Interviewer: The target is the FHA domain-containing protein from Variovorax, and the binder is an 84-residue minibinder.
Target sequence: MTELPTLLIEHPSGFTELHTLRAPTTRVGRARGNDVTLDDARVSREHAVITVDGAFVLIEDLGSRNGVFVNGRKVTIDALASGDVVTIGDSTLRFTSQHTDYSHIEAEPLSSVPGLRFLPDDTRDTEK
Starting binder sequence: SMEREFMAKYNELMGGNRSYEVLRDALRLAAKLGLYLKSEGRTDDYEFFLRKAEEVVEAYSVYPQFAELIGLFERVLAIVKAAN

In silico complex, binder last:
């Protein structure tokens, strides 16, 4: 597939725009020199960077004042999955990739991590 | 959960399902899960899933058709390991 990932950007004004991630890096911030400019006082001049490396897309907070949030969770760095919603200031950036392939992280008790992950029947309907 | 989805794909891959899409999706999950677990301070869980991802990489490194994808993941994994 030759389709590129996209960001659907909703600005605080309600204006929306679609940004296609064509370059290996996409700089995000309030300053006009960024590839994505967010006109928002809560956004740092150089706030975040998005890196595309083949099948992988990463977002990194560049030490911003107010942080980068992915699906409501503050991150220093995260890998983006299709459907993820990035929040920077009062703007949202909805990430889309043609190959949506996993669920968002949910909070799980520690007991479900070591034990449940090794129960193959719980992840399959083929036992019958 | 991402943990359950990763293990399902891990089991498919280690059971012989050599699908590019399954491998790609498993490695994407590994990167995201690794960063998440590290940020939560869940060190034992992080090390467990990191080891599983490395098992997949080792098993699949012998196949030329996956070399580019694995190379990309190895760069991403270095970033995951360096993250705080």
């Amino acid at each position: 597939m030759t389709e590129l990932p996209t960001l659907l950007i909703e600005h605080p004004s309600g204006f929306t725009e679609l940004h296609t991630l064509r370059a290996p890096t996409t700089r995000v911030g309030r300053a006009r020199g960024n590839d994505v400019t967010l006109d928002d006082a809560r956004v740092s001049r150089e706030h975040a960077v998005i890196t595309v490396d083949g099948a992988f897309v990463l977002i990194e907070d560049l030490g911003s004042r107010n942080g980068v949030f992915v699906n409501g969770r503050k991150v220093t760095i995260d890998a983006l999955a299709s459907g993820d919603v990035v929040t920077i200031g009062d703007s949202t950036l909805r990430f889309t990739s043609q190959h949506t392939d996993y669920s968002h992280i949910e909070a799980e008790p520690l007991s479900s991590v070591p034990g449940l992950r090794f129960l193959p029947d719980d992840t399959r309907d083929t036992e019958k | 959960s991402m943990e359950r989805e990763f293990m399902a794909k891990y089991n498919e891959l280690m059971g012989g399902n050599r699908s590019y899409e399954v491998l790609r999706d498993a490695l994407r999950l590994a990167a995201k899960l690794g960063l998440y677990l590290k940020s939560e301070g869940r060190t034992d869980d992080y090390e467990f899933f990191l080891r599983k991802a490395e098992e997949v990489v080792e098993a699949y490194s012998v196949y030329p058709q996956f070399a580019e994808l694995i190379g990309l993941f190895e760069r991403v994994l270095a970033i995951v390991k360096a993250a705080n």
Everything said here about structure or ranking is a model's computed picture of how the two proteins meet, not something measured at the bench. The first mutation is L27H, on the binder's helix 2. What does the leucine do before the change?

Designer: L27 is a greasy side chain resting against the target's F56. Replacing it is predicted to be severely damaging: the variant ranks far lower than the starting design, which remains the incumbent. The model can't settle on a trustworthy placement for H27, so there are no new contacts to read. The likely reason is polarity, since histidine is a poorer partner than leucine for a hydrophobic surface.

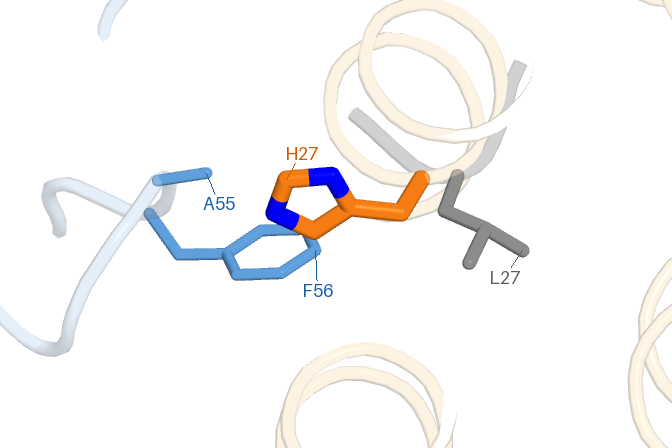
L27H on the binder, with the old side chain in gray, the new one in orange and the target's A55 and F56 in blue. Here and below, any dashes link polar atoms that lie close in one sampled model; the text follows the consensus of the predictions, so the two can differ.

Interviewer: Staying on helix 2, consider L35I. The two side chains have the same atoms, arranged differently. What is L35 touching?

Designer: It lies against three target residues in a row, I77, D78 and A79. With isoleucine there, predicted affinity falls sharply, and the starting design stays in place. Yet I35 reaches the same three residues. The binder shifts a little, and S39 loses its hydrogen bond to the target's R73. Isoleucine branches closer to the backbone, so shape may be the issue, but the contacts at this position don't show it.

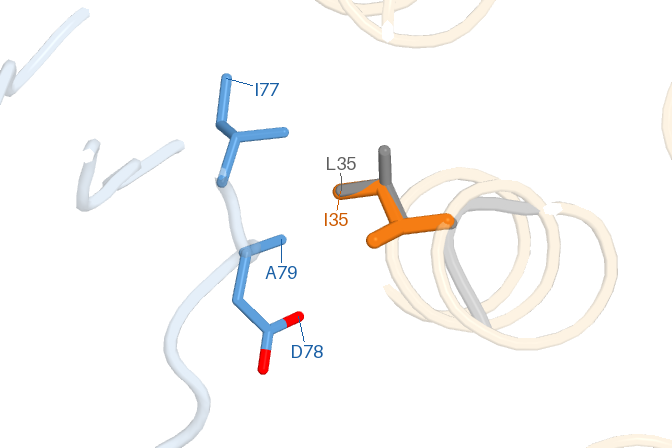
L35I on the binder, facing the target's I77, D78 and A79.

Interviewer: What about R28V, also on helix 2? It trades a long, charged side chain for a short, greasy one.

Designer: R28 has something to lose. Its side chain hydrogen-bonds to the backbone of the target's A55, and it also lies along A55 and F56. Even so, the predicted effect is positive, and the variant ranks higher. R28V is carried forward and becomes the incumbent. V28 keeps F56 and gains A81, while L35 loses its contact with A79 as the pose shifts. My inference is that a compact hydrophobic side chain suits this patch better than a charged one, even at the cost of a hydrogen bond.

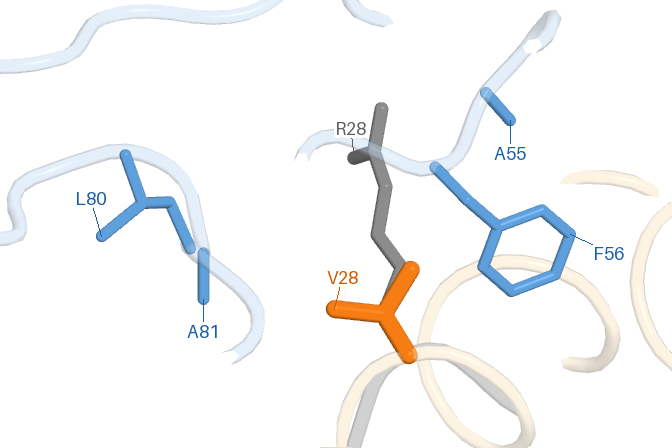
R28V on the binder, shown with the target's A55, F56, L80 and A81.

Interviewer: With valine now at 28, L35I can be asked again. Does L35 still sit in the same place?

Designer: Nearly. In the incumbent it touches the target's I77 and D78, but no longer A79. The mutation is again predicted to diminish binding by a wide margin, so the incumbent stands. I35 keeps both contacts, so the contact list again fails to explain the drop. The different branching remains a plausible cause, and it would apply with either residue at 28.

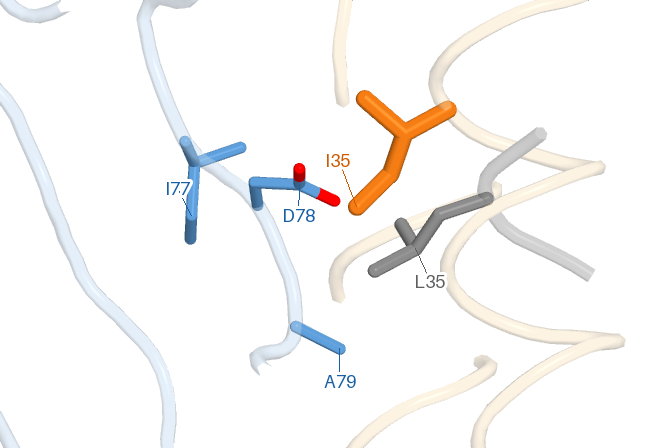
L35I in the binder that carries V28, with the target's I77, D78 and A79.

Interviewer: Next is R18Y, in a loop of the binder. Is R18 part of the interface?

Designer: Not in any steady way, as it holds no lasting contact with the target. The mutation is predicted to be tolerated, with a ranking about level with the incumbent, which is kept. Y18 makes no steady contact either. A position that doesn't engage the target has little to gain or lose directly, which fits the flat result.

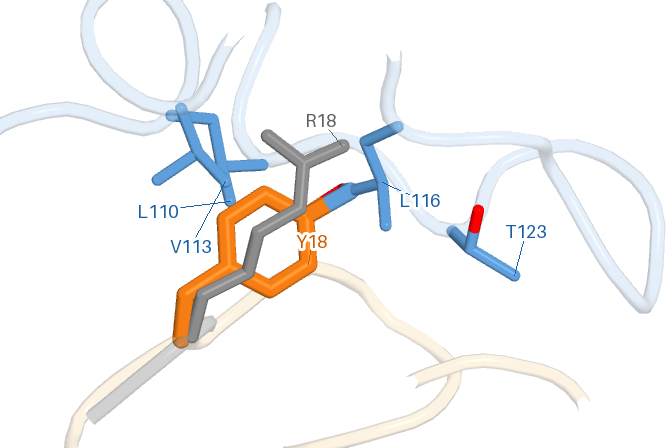
R18Y in the binder's loop, with the target's L110, V113, L116 and T123 drawn nearby.

Interviewer: A31G removes a single methyl group from helix 2. What does that methyl touch?

Designer: Very little: A31 only grazes the target's A79. Still, the variant ranks far lower, and the incumbent is unchanged. G31 grazes A79 just as the alanine did, so lost contact is not the explanation. Glycine makes helices more flexible, and a looser helix 2 could plausibly disturb the many interface residues it carries.

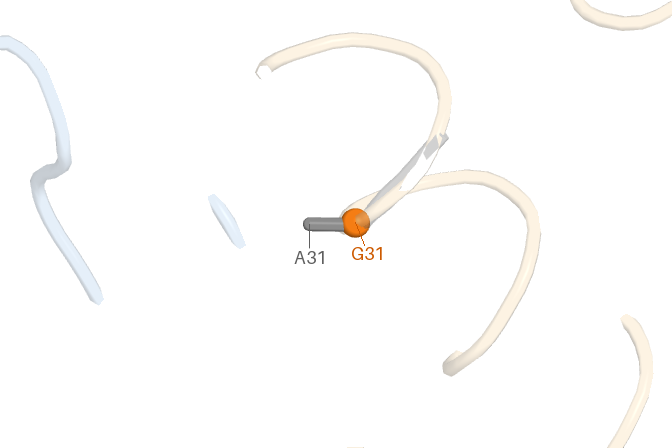
A31G on helix 2 of the binder, where no target residue lies close enough to be drawn.

Interviewer: Now R4N, on helix 1. The side chain gets shorter and loses its charge. What does R4 reach?

Designer: It leans on the target's T123. Swapping it leaves predicted affinity about where it was, so the incumbent keeps its arginine. N4 has no steady contact with the target, and elsewhere the binder's R24 loses a hydrogen bond to the target's H99. The shorter asparagine probably can't span the distance to T123, and that contact seems to contribute little.

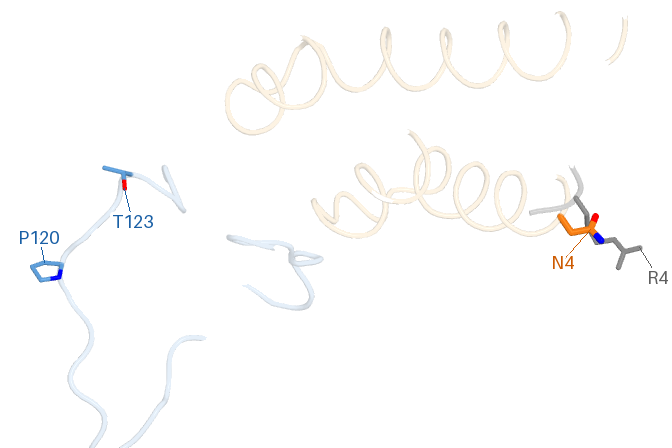
R4N on helix 1 of the binder, near the target's P120 and T123.

Interviewer: F73H moves us to helix 4. One ring replaces another, but the new one is more polar. What is the phenylalanine doing?

Designer: F73 lies against the target's F56, one of several binder side chains gathered there. The predicted effect is negative, plainly so, and F73 stays. H73 still touches F56. Around it, L72 picks up G54 while L69 loses F56. Histidine's greater polarity probably makes it a weaker partner for a phenylalanine, even with the contact preserved.

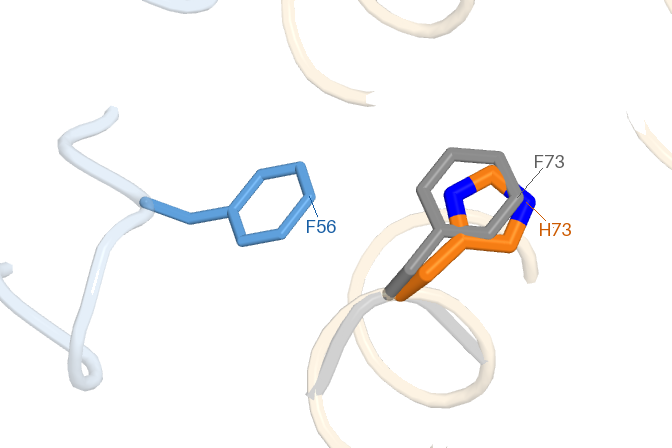
F73H on helix 4 of the binder, against the target's F56.

Interviewer: The same kind of swap, aromatic to histidine, comes up at helix 2 with Y36H. What does Y36 contact?

Designer: The target's R73, a charged residue in a loop. Here the mutation is predicted to be tolerated: the ranking is about even, and the incumbent is retained. H36 still touches R73 and adds a hydrogen bond to it, while R24 loses its bond to H99. A polar ring can plausibly sit beside a charged arginine, which may be why this swap costs so little.

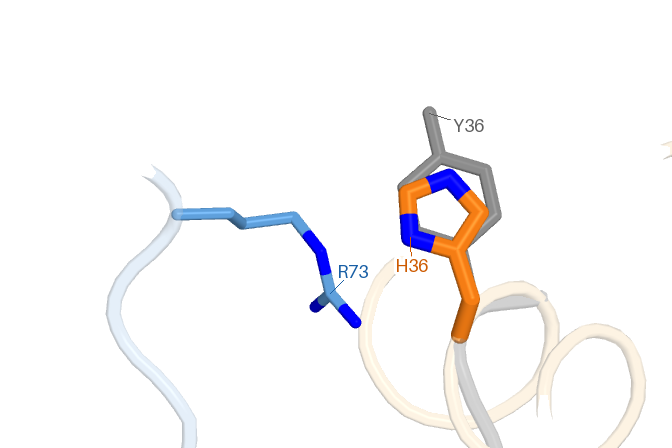
Y36H on helix 2 of the binder, beside the target's R73.

Interviewer: A8M puts a much larger hydrophobic side chain on helix 1. Is there anything for it to grip?

Designer: A8 has only a faint brush with the target's P120. Predicted affinity hardly moves with methionine, and the incumbent carries on with alanine. M8 finds no steady contact with the target. Extra size seems to bring no benefit where it meets no surface.

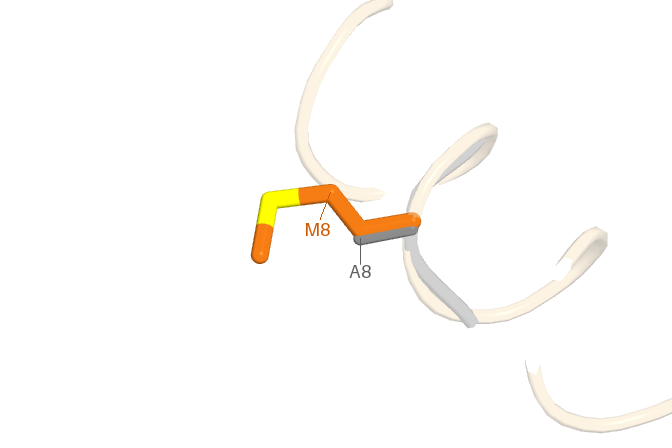
A8M on helix 1 of the binder, with no target residue near enough to be drawn.

Interviewer: Back on helix 4, L69Y offers a bigger, aromatic side chain. What does L69 touch?

Designer: The target's F56 again. Tyrosine at this position is predicted to be badly damaging, and the incumbent holds with L69. The model gives no dependable placement for Y69, so the new contacts can't be described. Tyrosine is bulkier and carries a polar hydroxyl, and either feature could be awkward in a spot that held leucine.

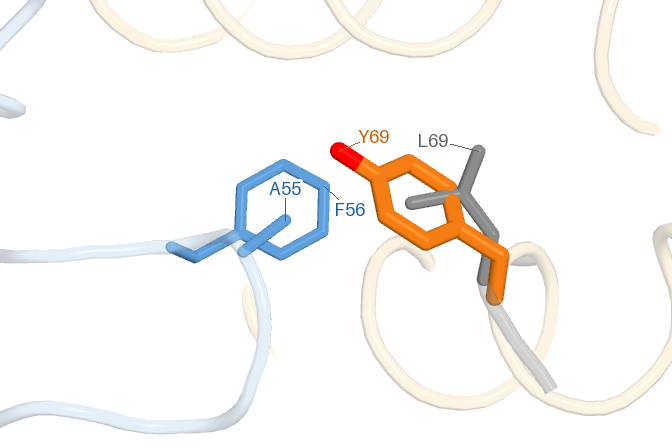
L69Y on helix 4 of the binder, with the target's A55 and F56.

Interviewer: D45F is on helix 3, which hasn't come up yet. Does D45 face the target?

Designer: It has no steady contact there. Yet the variant is predicted to bind far more weakly, and the incumbent is unchanged. F45 has no steady contact either, though the pose shifts. The interface doesn't explain this result. An exposed phenylalanine in place of a charged residue might upset the binder itself, but that is only a guess.

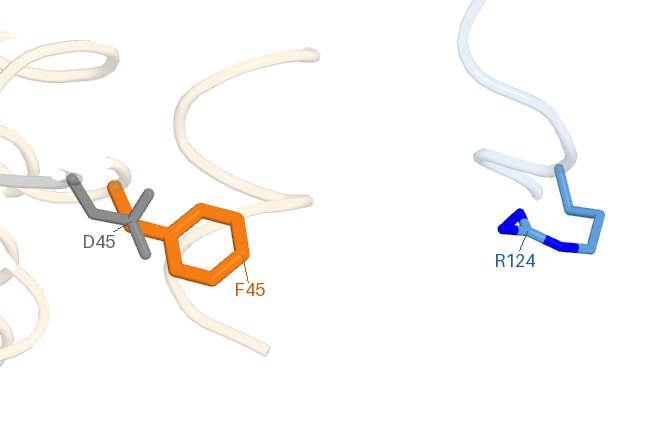
D45F on helix 3 of the binder, with the target's R124 drawn nearby.

Interviewer: L35 returns with L35Q, similar in length but polar. What is at stake?

Designer: The contacts with the target's I77 and D78. Glutamine is predicted to diminish binding severely, so L35 remains in the incumbent. No reliable placement emerges for Q35. A polar side chain is a poor replacement for leucine against a hydrophobic residue such as I77, which is the simplest reading.

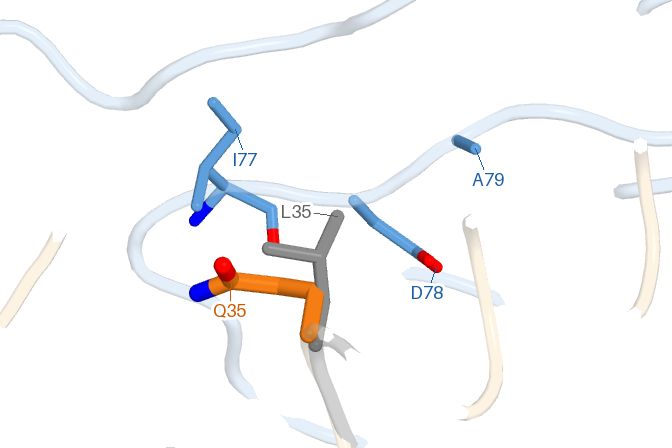
L35Q on helix 2 of the binder, facing the target's I77, D78 and A79.

Interviewer: And L35A, which stays hydrophobic but cuts the side chain short?

Designer: The same two contacts are at risk, I77 and D78. The variant ranks far lower, and the incumbent keeps its leucine. A35 only skims I77. On helix 4, V76 gains L58 and I79 gains I77, while R24 loses its hydrogen bond to H99. Alanine is probably too small to fill leucine's place, and the new contacts elsewhere don't make up for it.

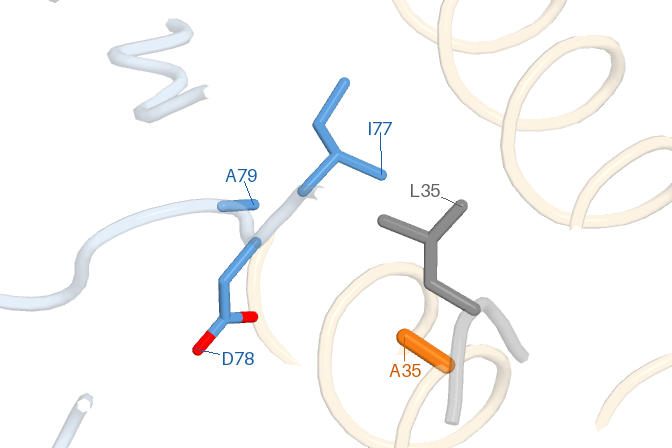
L35A on helix 2 of the binder, with the target's I77, D78 and A79.

Interviewer: F73E puts a negative charge where the phenylalanine sits on helix 4. What does the model predict?

Designer: F73 is in contact with the target's F56, as before. The mutation is predicted to be damaging, though not among the most severe, and the incumbent stays. E73 still touches F56. Y20 gains Y102, Q65 gains I105 and L72 gains G54, while I79 loses L58. A charged side chain is a poor match for an aromatic one, which would explain a drop despite the added contacts.

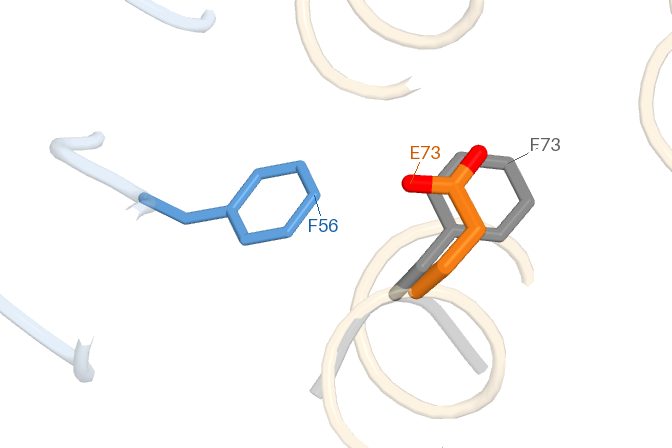
F73E on helix 4 of the binder, against the target's F56.

Interviewer: V28S tests the valine brought in earlier. Serine is also small, but polar. What does V28 hold?

Designer: It touches the target's F56 and A81. With serine, predicted affinity drops steeply, so V28 is kept. S28 retains F56 but loses A81, and the binder settles into a different pose. Serine's polarity is the likely problem, in keeping with the idea that this patch favors a hydrophobic side chain.

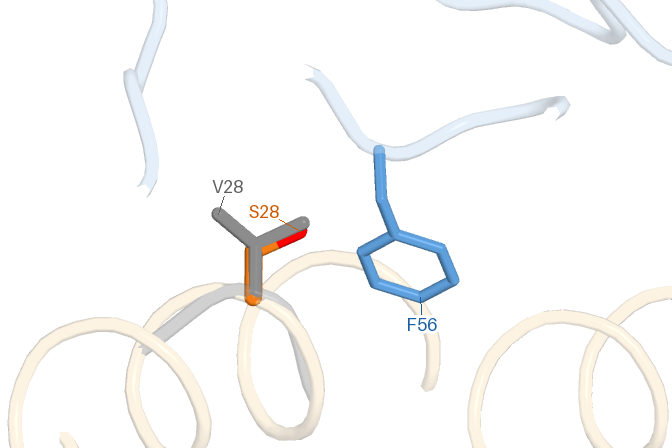
V28S on helix 2 of the binder, with the target's F56.

Interviewer: L72E, on helix 4, replaces a greasy side chain with an acidic one. Which target residues are nearby?

Designer: L72 lies against D53 and F56, and D53 is itself acidic, so repulsion is a fair worry. Nevertheless, the mutation is predicted to boost binding, and L72E joins R28V in the new incumbent. E72 does sit close to the like charge of D53. It also touches G54 and F56, and its side chain hydrogen-bonds to the backbone of A55. That bond may outweigh the repulsion.

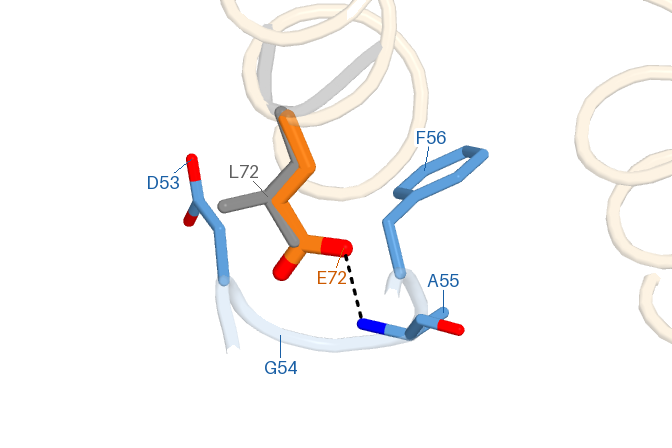
L72E on helix 4 of the binder, near the target's D53, G54, A55 and F56.

Interviewer: Then E72Y, at the same position. It removes the charge and adds an aromatic ring. How does it compare?

Designer: The incumbent's E72 has the contacts just described, including the hydrogen bond to A55. Tyrosine ranks lower, a clear step down, and E72 is retained. Y72 still touches D53, G54 and F56, but the bond to A55 is gone. Losing it is the likeliest cause, and it suggests that relieving the charge clash is not enough by itself.

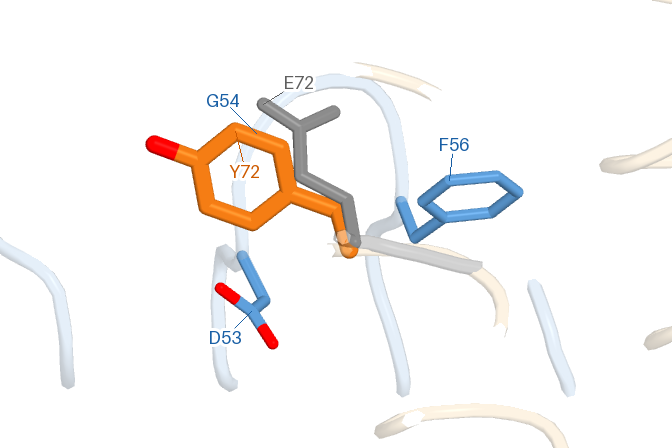
E72Y on helix 4 of the binder, with the target's D53, G54 and F56.

Interviewer: Which design stands at the end?

Designer: The one carrying R28V and L72E. It is predicted to rank far above the starting design, and the model is confident of its interface.
Final binder sequence: SMEREFMAKYNELMGGNRSYEVLRDALVLAAKLGLYLKSEGRTDDYEFFLRKAEEVVEAYSVYPQFAELIGEFERVLAIVKAAN

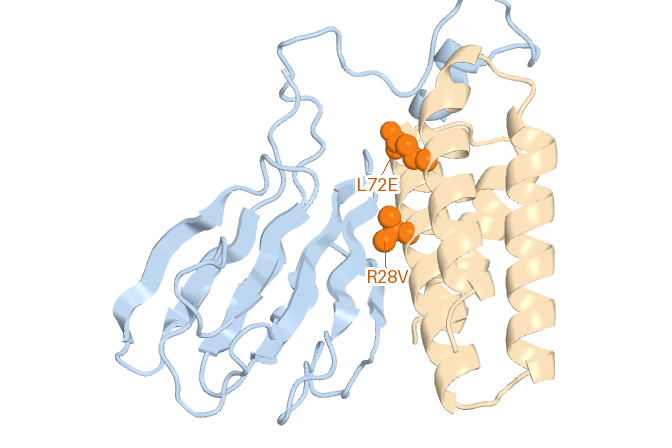
The whole final complex, with the target in pale blue, the binder in pale orange and the changed side chains, V28 and E72, as orange spheres.

Interviewer: What do the predictions say this target wants from a binder?

Designer: Above all, a hydrophobic surface around the target's F56. L27, V28, L69 and F73 all touch it, and every replacement tried for them in the final or earlier incumbents ranks lower. At 28, a compact greasy side chain is favored over both arginine and serine. At 73, the predictions favor phenylalanine over histidine or glutamate.

L35 is the strictest position. Isoleucine, glutamine and alanine all fall far behind, so leucine is worth keeping beside I77 and D78, even though the contacts don't fully say why.

Position 72 favors a side chain that can hydrogen-bond to the backbone of A55, as glutamate does. Nearby, the binder's R75 pairs with D53, and K32 pairs with D78 and D84. Those opposite charges make sense against acidic residues, but neither position was varied, so their importance is untested.

Positions 4, 8, 18 and 36 look more forgiving, at least for the single change tried at each. What to avoid is polarity against F56, a shortened side chain at 35 and glycine at 31. D45F is a caution too: a residue can matter without touching the target.